Single-residue replacements in a nanobody against 3-methyl-2-oxobutanoate hydroxymethyltransferase

The target is 3-methyl-2-oxobutanoate hydroxymethyltransferase from Leeuwenhoekiella.

Target sequence: MKTIFTLICILSFFNLKAQEPEQAKEVVVAFFNAFHQQDTLAMKELMYDSVKMQSIGMSKDGELKLSTSSFDSFLKSIAGIPENVNFEERILDYQTRSDALMANVWTPYEFYINSELSHCGVNNFQMIWDEGSWKIFYIVDTRNRQSCD

Starting nanobody (VHH), numbered sequentially along the chain: EVQLVESGGGLVKPGGSLRLSCAASGFTLSDYITAWFRQAPGKEREFVSAIDTDGDTYYADSVKGRFTISRDNAKNSLYLQMNSLRAEDTAVYYCAALNPVLSRDPYGGFPLYWGQGTLVTVSS

Predicted structure:
């Protein structure tokens, strides 16, 4: 009886740990599904309270630029994409790291508009464990408009 | 409610100057690539000038050296200083905010919000 109880507790503990990184990836997959459907309410539900959004790129003069935008402006931009414009953020990979409180999901991507490559880079999603689910609190991407090879 | 409201249009003689203003409400102008377009009678709307989120400026070849775009983030406003005006500059001028998700560059951007336009007439 004691050996069986100990084994069950160990298995339950390992199962909880093994599922946490996959749950973080599932939230980011849901984010991109909502993004492609222009479902801004679904995107908002994946966030923790407030979300900081930043982008890293190069200016015309080759200077490194860090831009900050509001999540509200981002949602308005997604909602405002016309029906006759096809867009796709093609996620090339999901690389996840987590502990008990924080997760990171690193996603190399290519962005297409009307089947034409617009830019590429990496998204970095930072997430917090909140009452049984991962919530996004920070998104930063890189944007390369000159070479995606 | 999102609005872009242009002002400052009018009648001016060739060689004169005008300053156009565009006041934005319902959104933060600096989150967008913001631009001036114009439409002459019987012509398609054409790009004039833009300023991106990083503050880099862009101009159509026909206006380089004569027009200056600027943005005042504190006033949430976009401006176009037009100097050395010519008859061919006669058009309705539109303020626009380009969709930052879709716009690779200001010359081929996807307008998200438009103003109602302000008429500029350059005539003797």
């Amino acid at each position: 009886m004691k050996t069986i109880f100990t084994l069950i507790c160990i298995l339950s503990f390992f199962n909880l740990k093994a599922q946490e990184p996959e749950q973080a990836k599932e939230v980011v997959v849901a984010f991109f599904n909502a993004f492609h459907q222009q479902d801004t309410l679904a995107m908002k539900e994946l966030m923790y309270d407030s979300v900081k959004m930043q982008s890293i790129g190069m200016s015309k003069d080759g200077e490194l630029k860090l831009s900050t935008s509001s999540f509200d402006s981002f949602l308005k931009s997604i909602a405002g994409i016309p029906e006759n414009v096809n867009f796709e953020e093609r996620i090339l990979d999901y690389q996840t790291r987590s502990d008990a409180l924080m997760a990171n999901v690193w996603t190399p991507y290519e962005f297409y508009i009307n089947s034409e490559l617009s830019h590429c880079g990496v998204n970095n999603f930072q997430m917090i464990w909140d009452e049984g689910s991962w919530k996004i609190f920070y998104i930063v991407d890189t944007r390369n408009r000159q070479s995606c090879d | 409610e999102v609005q872009l409201v242009e002002s400052g249009g009018g009648l001016v003689k060739p060689g004169g100057s005008l300053r156009l203003s565009c006041a934005a409400s319902g959104f933060t102008l600096s989150d967008y690539i913001t631009a001036w377009f114009r439409q002459a009678p019987g012509k398609e709307r054409e790009f004039v000038s833009a300023i991106d989120t990083d503050g880099d400026t862009y101009y159509a070849d026909s206006v380089k050296g004569r027009f200056t775009i600027s943005r005042d983030n504190a006033k949430n406003s976009l401006y176009l200083q037009m100097n050395s005006l010519r008859a061919e500059d006669t058009a309705v001028y539109y303020c626009a905010a380009l969709n930052p998700v879709l716009s690779r560059d200001p010359y081929g951007g996807f307008p998200l919000y438009w103003g109602q336009g302000t008429l500029v007439t350059v005539s003797s």

Every structure and outcome below is a computed prediction about the interface, and none comes from a laboratory measurement.

Trial 1 makes the replacement L102K in CDR3 of the starting design, where the leucine lies against target residues I81, V85 and I113. Predicted affinity falls sharply. The variant has no reliable bound pose, so the lysine's contacts are unknown. A likely reason is the cost of placing a charged group among hydrophobic side chains that cannot make up for the water it loses.

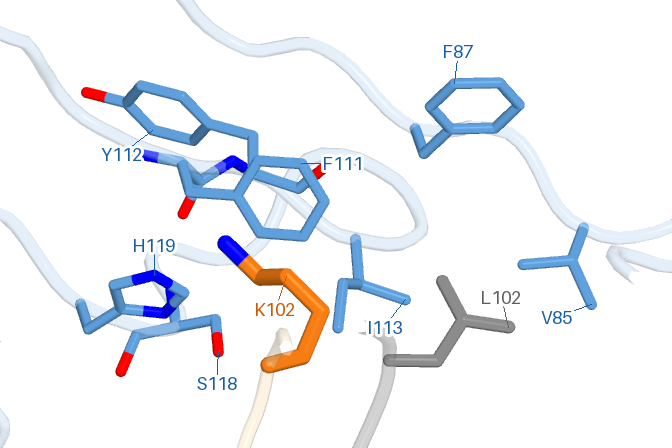
L102K laid onto the earlier pose, with the old side chain in gray, the new one in orange and target residues, including V85, F111 and I113, in blue. Here and below, any dashes link polar atoms that lie close in one sampled model; the text counts only contacts that most of the models share.

Trial 2 tests V101R at the adjacent CDR3 position, whose valine touches target F74, I78 and F111. Predicted affinity decreases. In a shifted pose, the arginine keeps F74 and forms salt bridges with target E89 and D141, but it also approaches the positive charge of target R143. Binder D31 loses its hydrogen bond to target S73, and binder Y58 and L102 leave target K60 and V85, respectively. Repulsion and disturbed packing probably outweigh the new salt bridges.

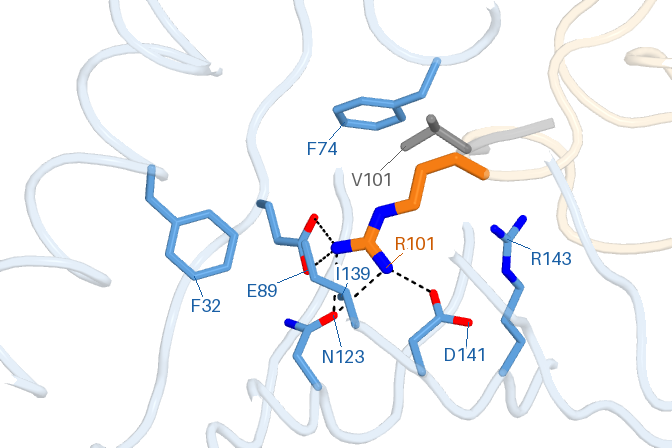
V101R, with the old binder laid onto the new pose, near target F74, E89, D141 and R143.

In trial 3, L102G removes the side chain that meets target I81, V85 and I113. The result is a large fall in predicted affinity, and the binder cannot be placed with confidence. Glycine adds no charge, which suggests that losing the leucine's packing is damaging in itself, although a more flexible loop may contribute.

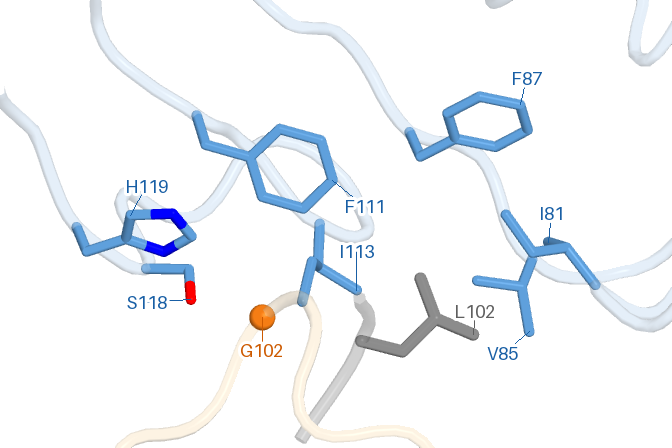
L102G laid onto the earlier pose, beside target I81, V85 and I113.

Trial 4 offers the same hydrophobic patch a neutral, polar side chain of roughly leucine's size, L102Q. Predicted affinity again decreases steeply, with no dependable pose. Taken together, lysine, glycine and glutamine suggest that this position needs nonpolar bulk, and L102 is retained.

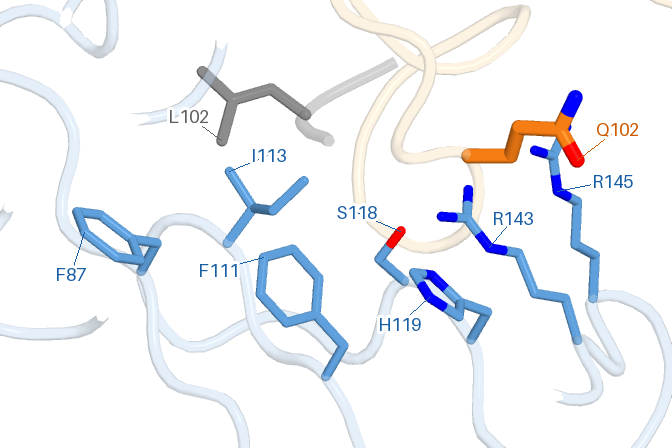
L102Q laid onto the earlier pose, near target F87, F111 and I113.

Trial 5, V101G, strips away the side chain that contacts target F74, I78 and F111. Predicted affinity falls far below that of the starting design, which remains the running best. No trustworthy pose emerges. The branched valine probably both fills a hydrophobic space and restrains the loop, and glycine can do neither.

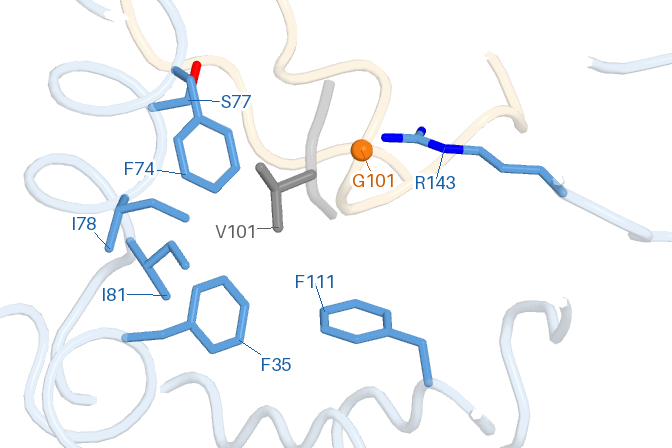
V101G laid onto the earlier pose, among target F74, I78 and F111.

Trial 6 introduces Y113F at the end of CDR3, where the tyrosine only grazes target K76. Predicted affinity rises, and the variant becomes the running best. The phenylalanine's contact with K76 is just as marginal. Elsewhere, binder D31 gains a hydrogen bond to the backbone of target S70, while binder V101 leaves target F74 and binder R104 loses hydrogen bonds to target S118 and R145. The hydroxyl appears dispensable, but these mixed changes do not clearly explain the gain.

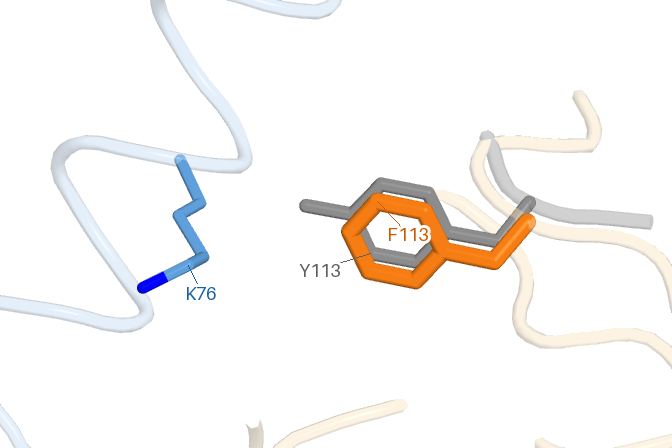
Y113F beside target K76.

Trial 7 adds T53I in CDR2, replacing a threonine that lightly brushes target S67. Predicted affinity increases, so T53I is carried forward with Y113F. The isoleucine rests against target R143, and its binder neighbor D54 exchanges a hydrogen bond to target S67 for a salt bridge with R143. The larger nonpolar side chain plausibly packs along the arginine and helps position it for the aspartate.

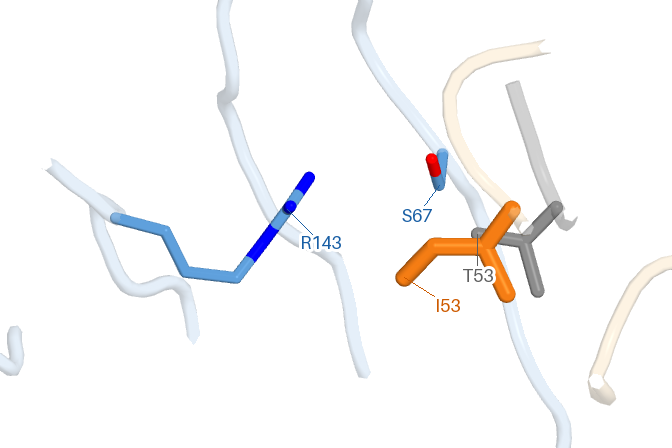
T53I with target S67 and R143.

In trial 8, the replacement is F110N, at a CDR3 ring that covers target P82 and V85 in the running best. Predicted affinity falls, and F110 stays. The asparagine makes no lasting contact with the target, probably because it is too short and too polar to take over the ring's hydrophobic packing.

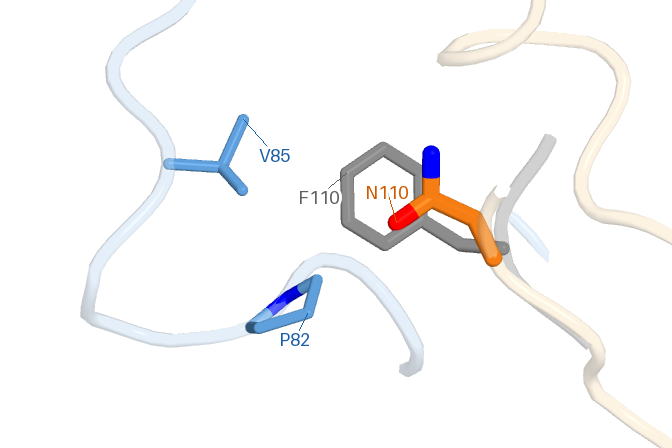
F110N near target P82 and V85.

Trial 9 tests L98I, at a CDR3 residue with no persistent target contact. There is a large decrease in predicted affinity. The isoleucine does not engage the target either, but the pose moves. Binder P100 gains a backbone hydrogen bond to target R143 and binder V101 reaches target F35 and F74, while binder I53 and D54 lose R143 and binder F110 loses target V85. Isoleucine branches closer to the backbone than leucine, so it may alter how the loop is presented.

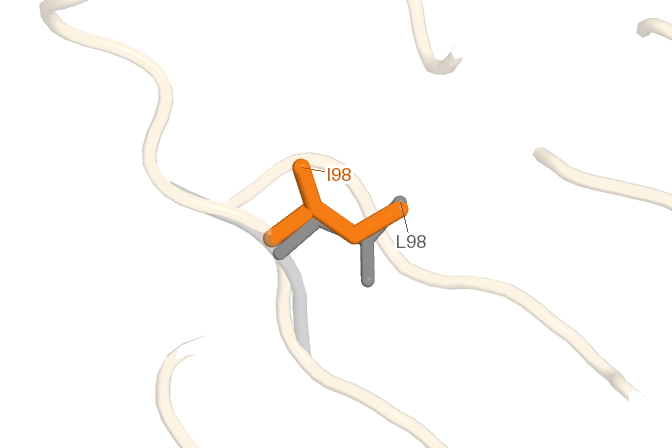
L98I, with no target residue close enough to be drawn.

Trial 10 makes the CDR1 replacement T34N, at another position without a stable contact to the target. Predicted affinity rises, and the running best now carries T34N/T53I/Y113F. The asparagine likewise makes no steady contact, so the interface does not explain the result. An indirect effect on loop shape is possible.

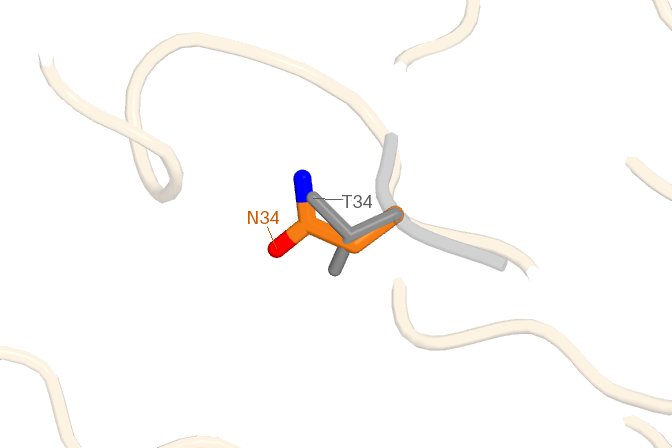
T34N, with no target residue within drawing distance.

Trial 11, Y32F, removes the hydroxyl from a CDR1 tyrosine that sits against target S73. Predicted affinity is essentially unchanged, and the replacement is not kept. The phenylalanine preserves the S73 contact and also touches target K76. This suggests that neither the hydroxyl nor the added contact matters much.

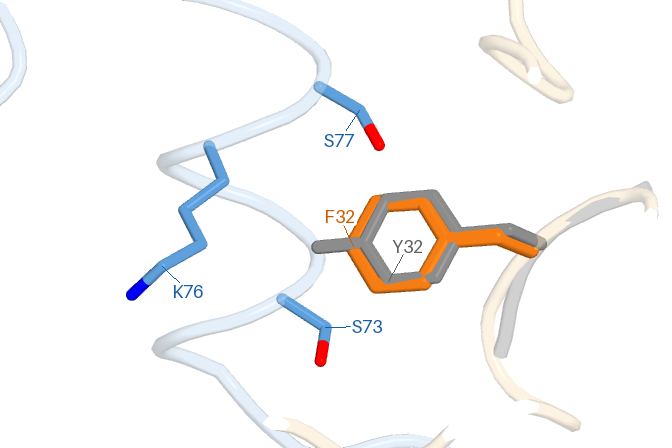
Y32F with target S73, K76 and S77.

Trial 12 introduces D56Q in CDR2, where the aspartate contacts target S59 and K60 and hydrogen-bonds to the K60 backbone. Predicted affinity decreases sharply. The glutamine has no consistent partner on the target, and the binder settles differently: its I53 and D54 lose target R143, its P100 gains a backbone hydrogen bond there, and its L102 takes over target F111 from V101. Either the added length or the loss of negative charge beside a lysine could be responsible.

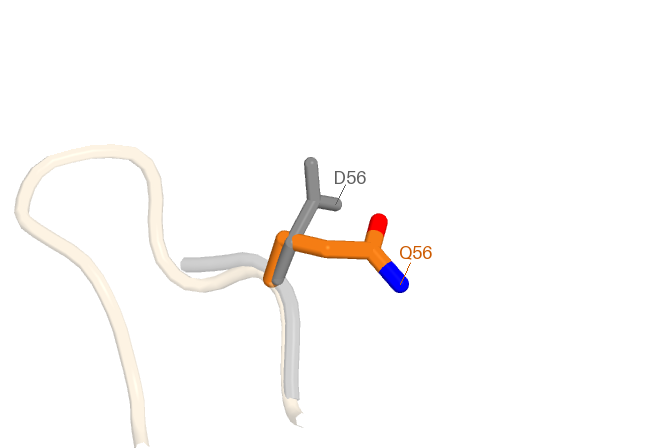
D56Q, with the old binder laid onto the new pose and no target residue close enough to be drawn.

In trial 13, R104I replaces a CDR3 arginine that hydrogen-bonds to the backbone of target L117 and leans on target S118. Predicted affinity falls by a wide margin. The pose shifts, the isoleucine meets target H119, R143 and R145, and binder D105 forms a salt bridge with R145. However, binder D31 loses target S69 and S70, and binder I53 loses R143. Isoleucine's side chain cannot donate a hydrogen bond, and the new contacts apparently do not compensate for losing that anchor.

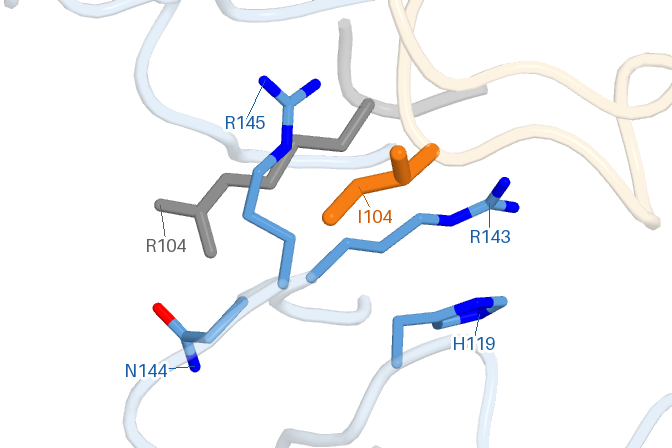
R104I, with the old binder laid onto the new pose, near target H119, R143 and R145.

Trial 14 returns to the aspartate that contacts target S59 and K60, with D56N keeping its size while removing its charge. Predicted affinity decreases greatly. The asparagine makes no sustained target contact, the pose moves, and binder I53 and D54 again part from target R143. Since both amides fare badly despite their different lengths, the likely requirement is the carboxylate, a strong hydrogen-bond acceptor that also complements the nearby lysine.

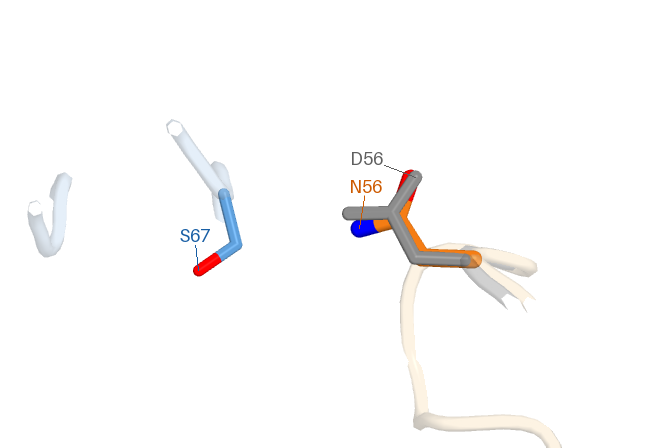
D56N, with the old binder laid onto the new pose, near target S67.

Trial 15 repeats V101R on the current running best, in which the valine touches target I78 and F111. Predicted affinity falls, as it does in trial 2. This time the arginine lies against target F74 and I78 and forms no salt bridges. The position loses its contact with F111 in both backgrounds, suggesting that a compact nonpolar residue suits the site better than a long charged one.

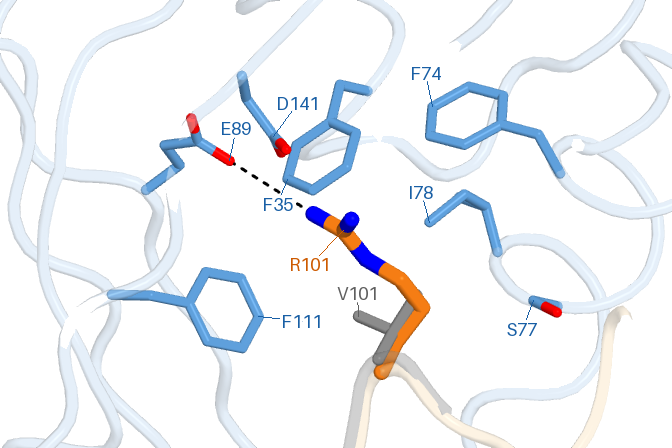
V101R among target F74, I78, E89, F111 and D141.

Trial 16 tests N99T in CDR3, where the asparagine both packs against target S77 and hydrogen-bonds to its backbone. Predicted affinity decreases, and N99 is retained. The threonine keeps a hydrogen bond to that backbone but loses the packing, and the binder adopts a different pose. The shorter, branched side chain may be unable to make the bond from the original orientation.

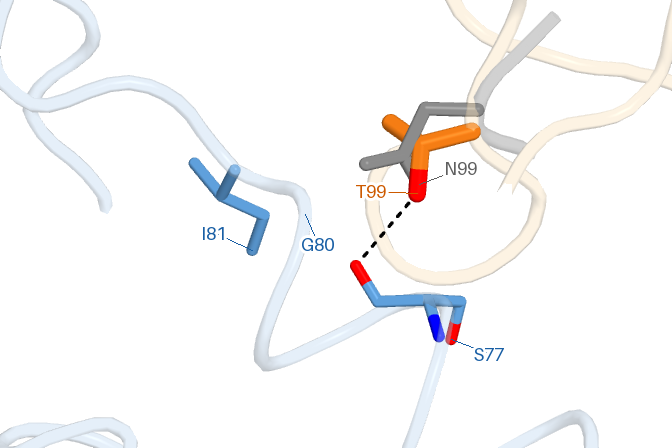
N99T with target S77, G80 and I81.

The best design overall is T34N/T53I/Y113F, reached in trial 10. Its predicted affinity rises far above that of the starting design, and its interface is modelled with confidence.

Final sequence: EVQLVESGGGLVKPGGSLRLSCAASGFTLSDYINAWFRQAPGKEREFVSAIDIDGDTYYADSVKGRFTISRDNAKNSLYLQMNSLRAEDTAVYYCAALNPVLSRDPYGGFPLFWGQGTLVTVSS

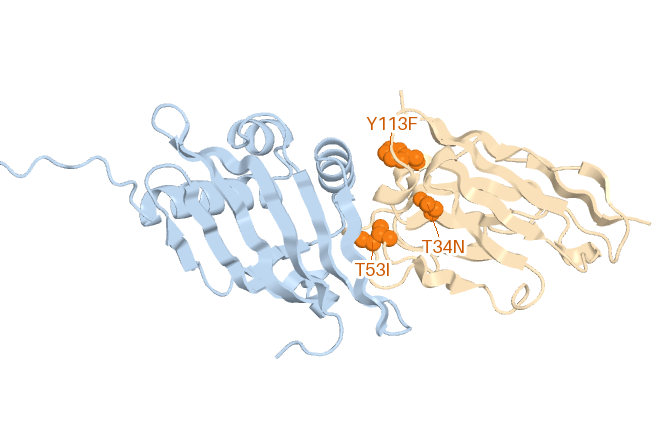
The whole final complex, with the target in pale blue, the binder in pale orange and the side chains changed by T34N/T53I/Y113F as orange spheres.

For this target, the predictions favor a binder whose CDR3 supplies a hydrophobic center: a compact V101 against target I78 and F111, L102 against target I81, V85 and I113, and an aromatic F110 over target P82 and V85. Around it they favor polar side chains that reach the target's backbone, with binder N99 bonding to S77, R104 to L117 and a negatively charged D56 to K60. In CDR2 they prefer a nonpolar I53 against target R143, next to binder D54, which pairs with target R143 and R145 in the final model. Binder D31 adds hydrogen bonds to target S70 and S73, although neither D31 nor D54 is tested by replacement. At the edges of the binder's contact surface, phenylalanine is preferred to tyrosine at 113, and either ring serves at 32. Away from direct contact, asparagine is preferred to threonine at 34, and leucine to isoleucine at 98.

The predictions disfavor positive charge or glycine at binder positions 101 and 102, polar amides at 102 and 110, neutralizing D56, and shorter branched residues in place of N99 or R104. They also argue against accepting new contacts, even salt bridges, at the cost of the existing pose, since predicted affinity falls in every trial where that pose moves.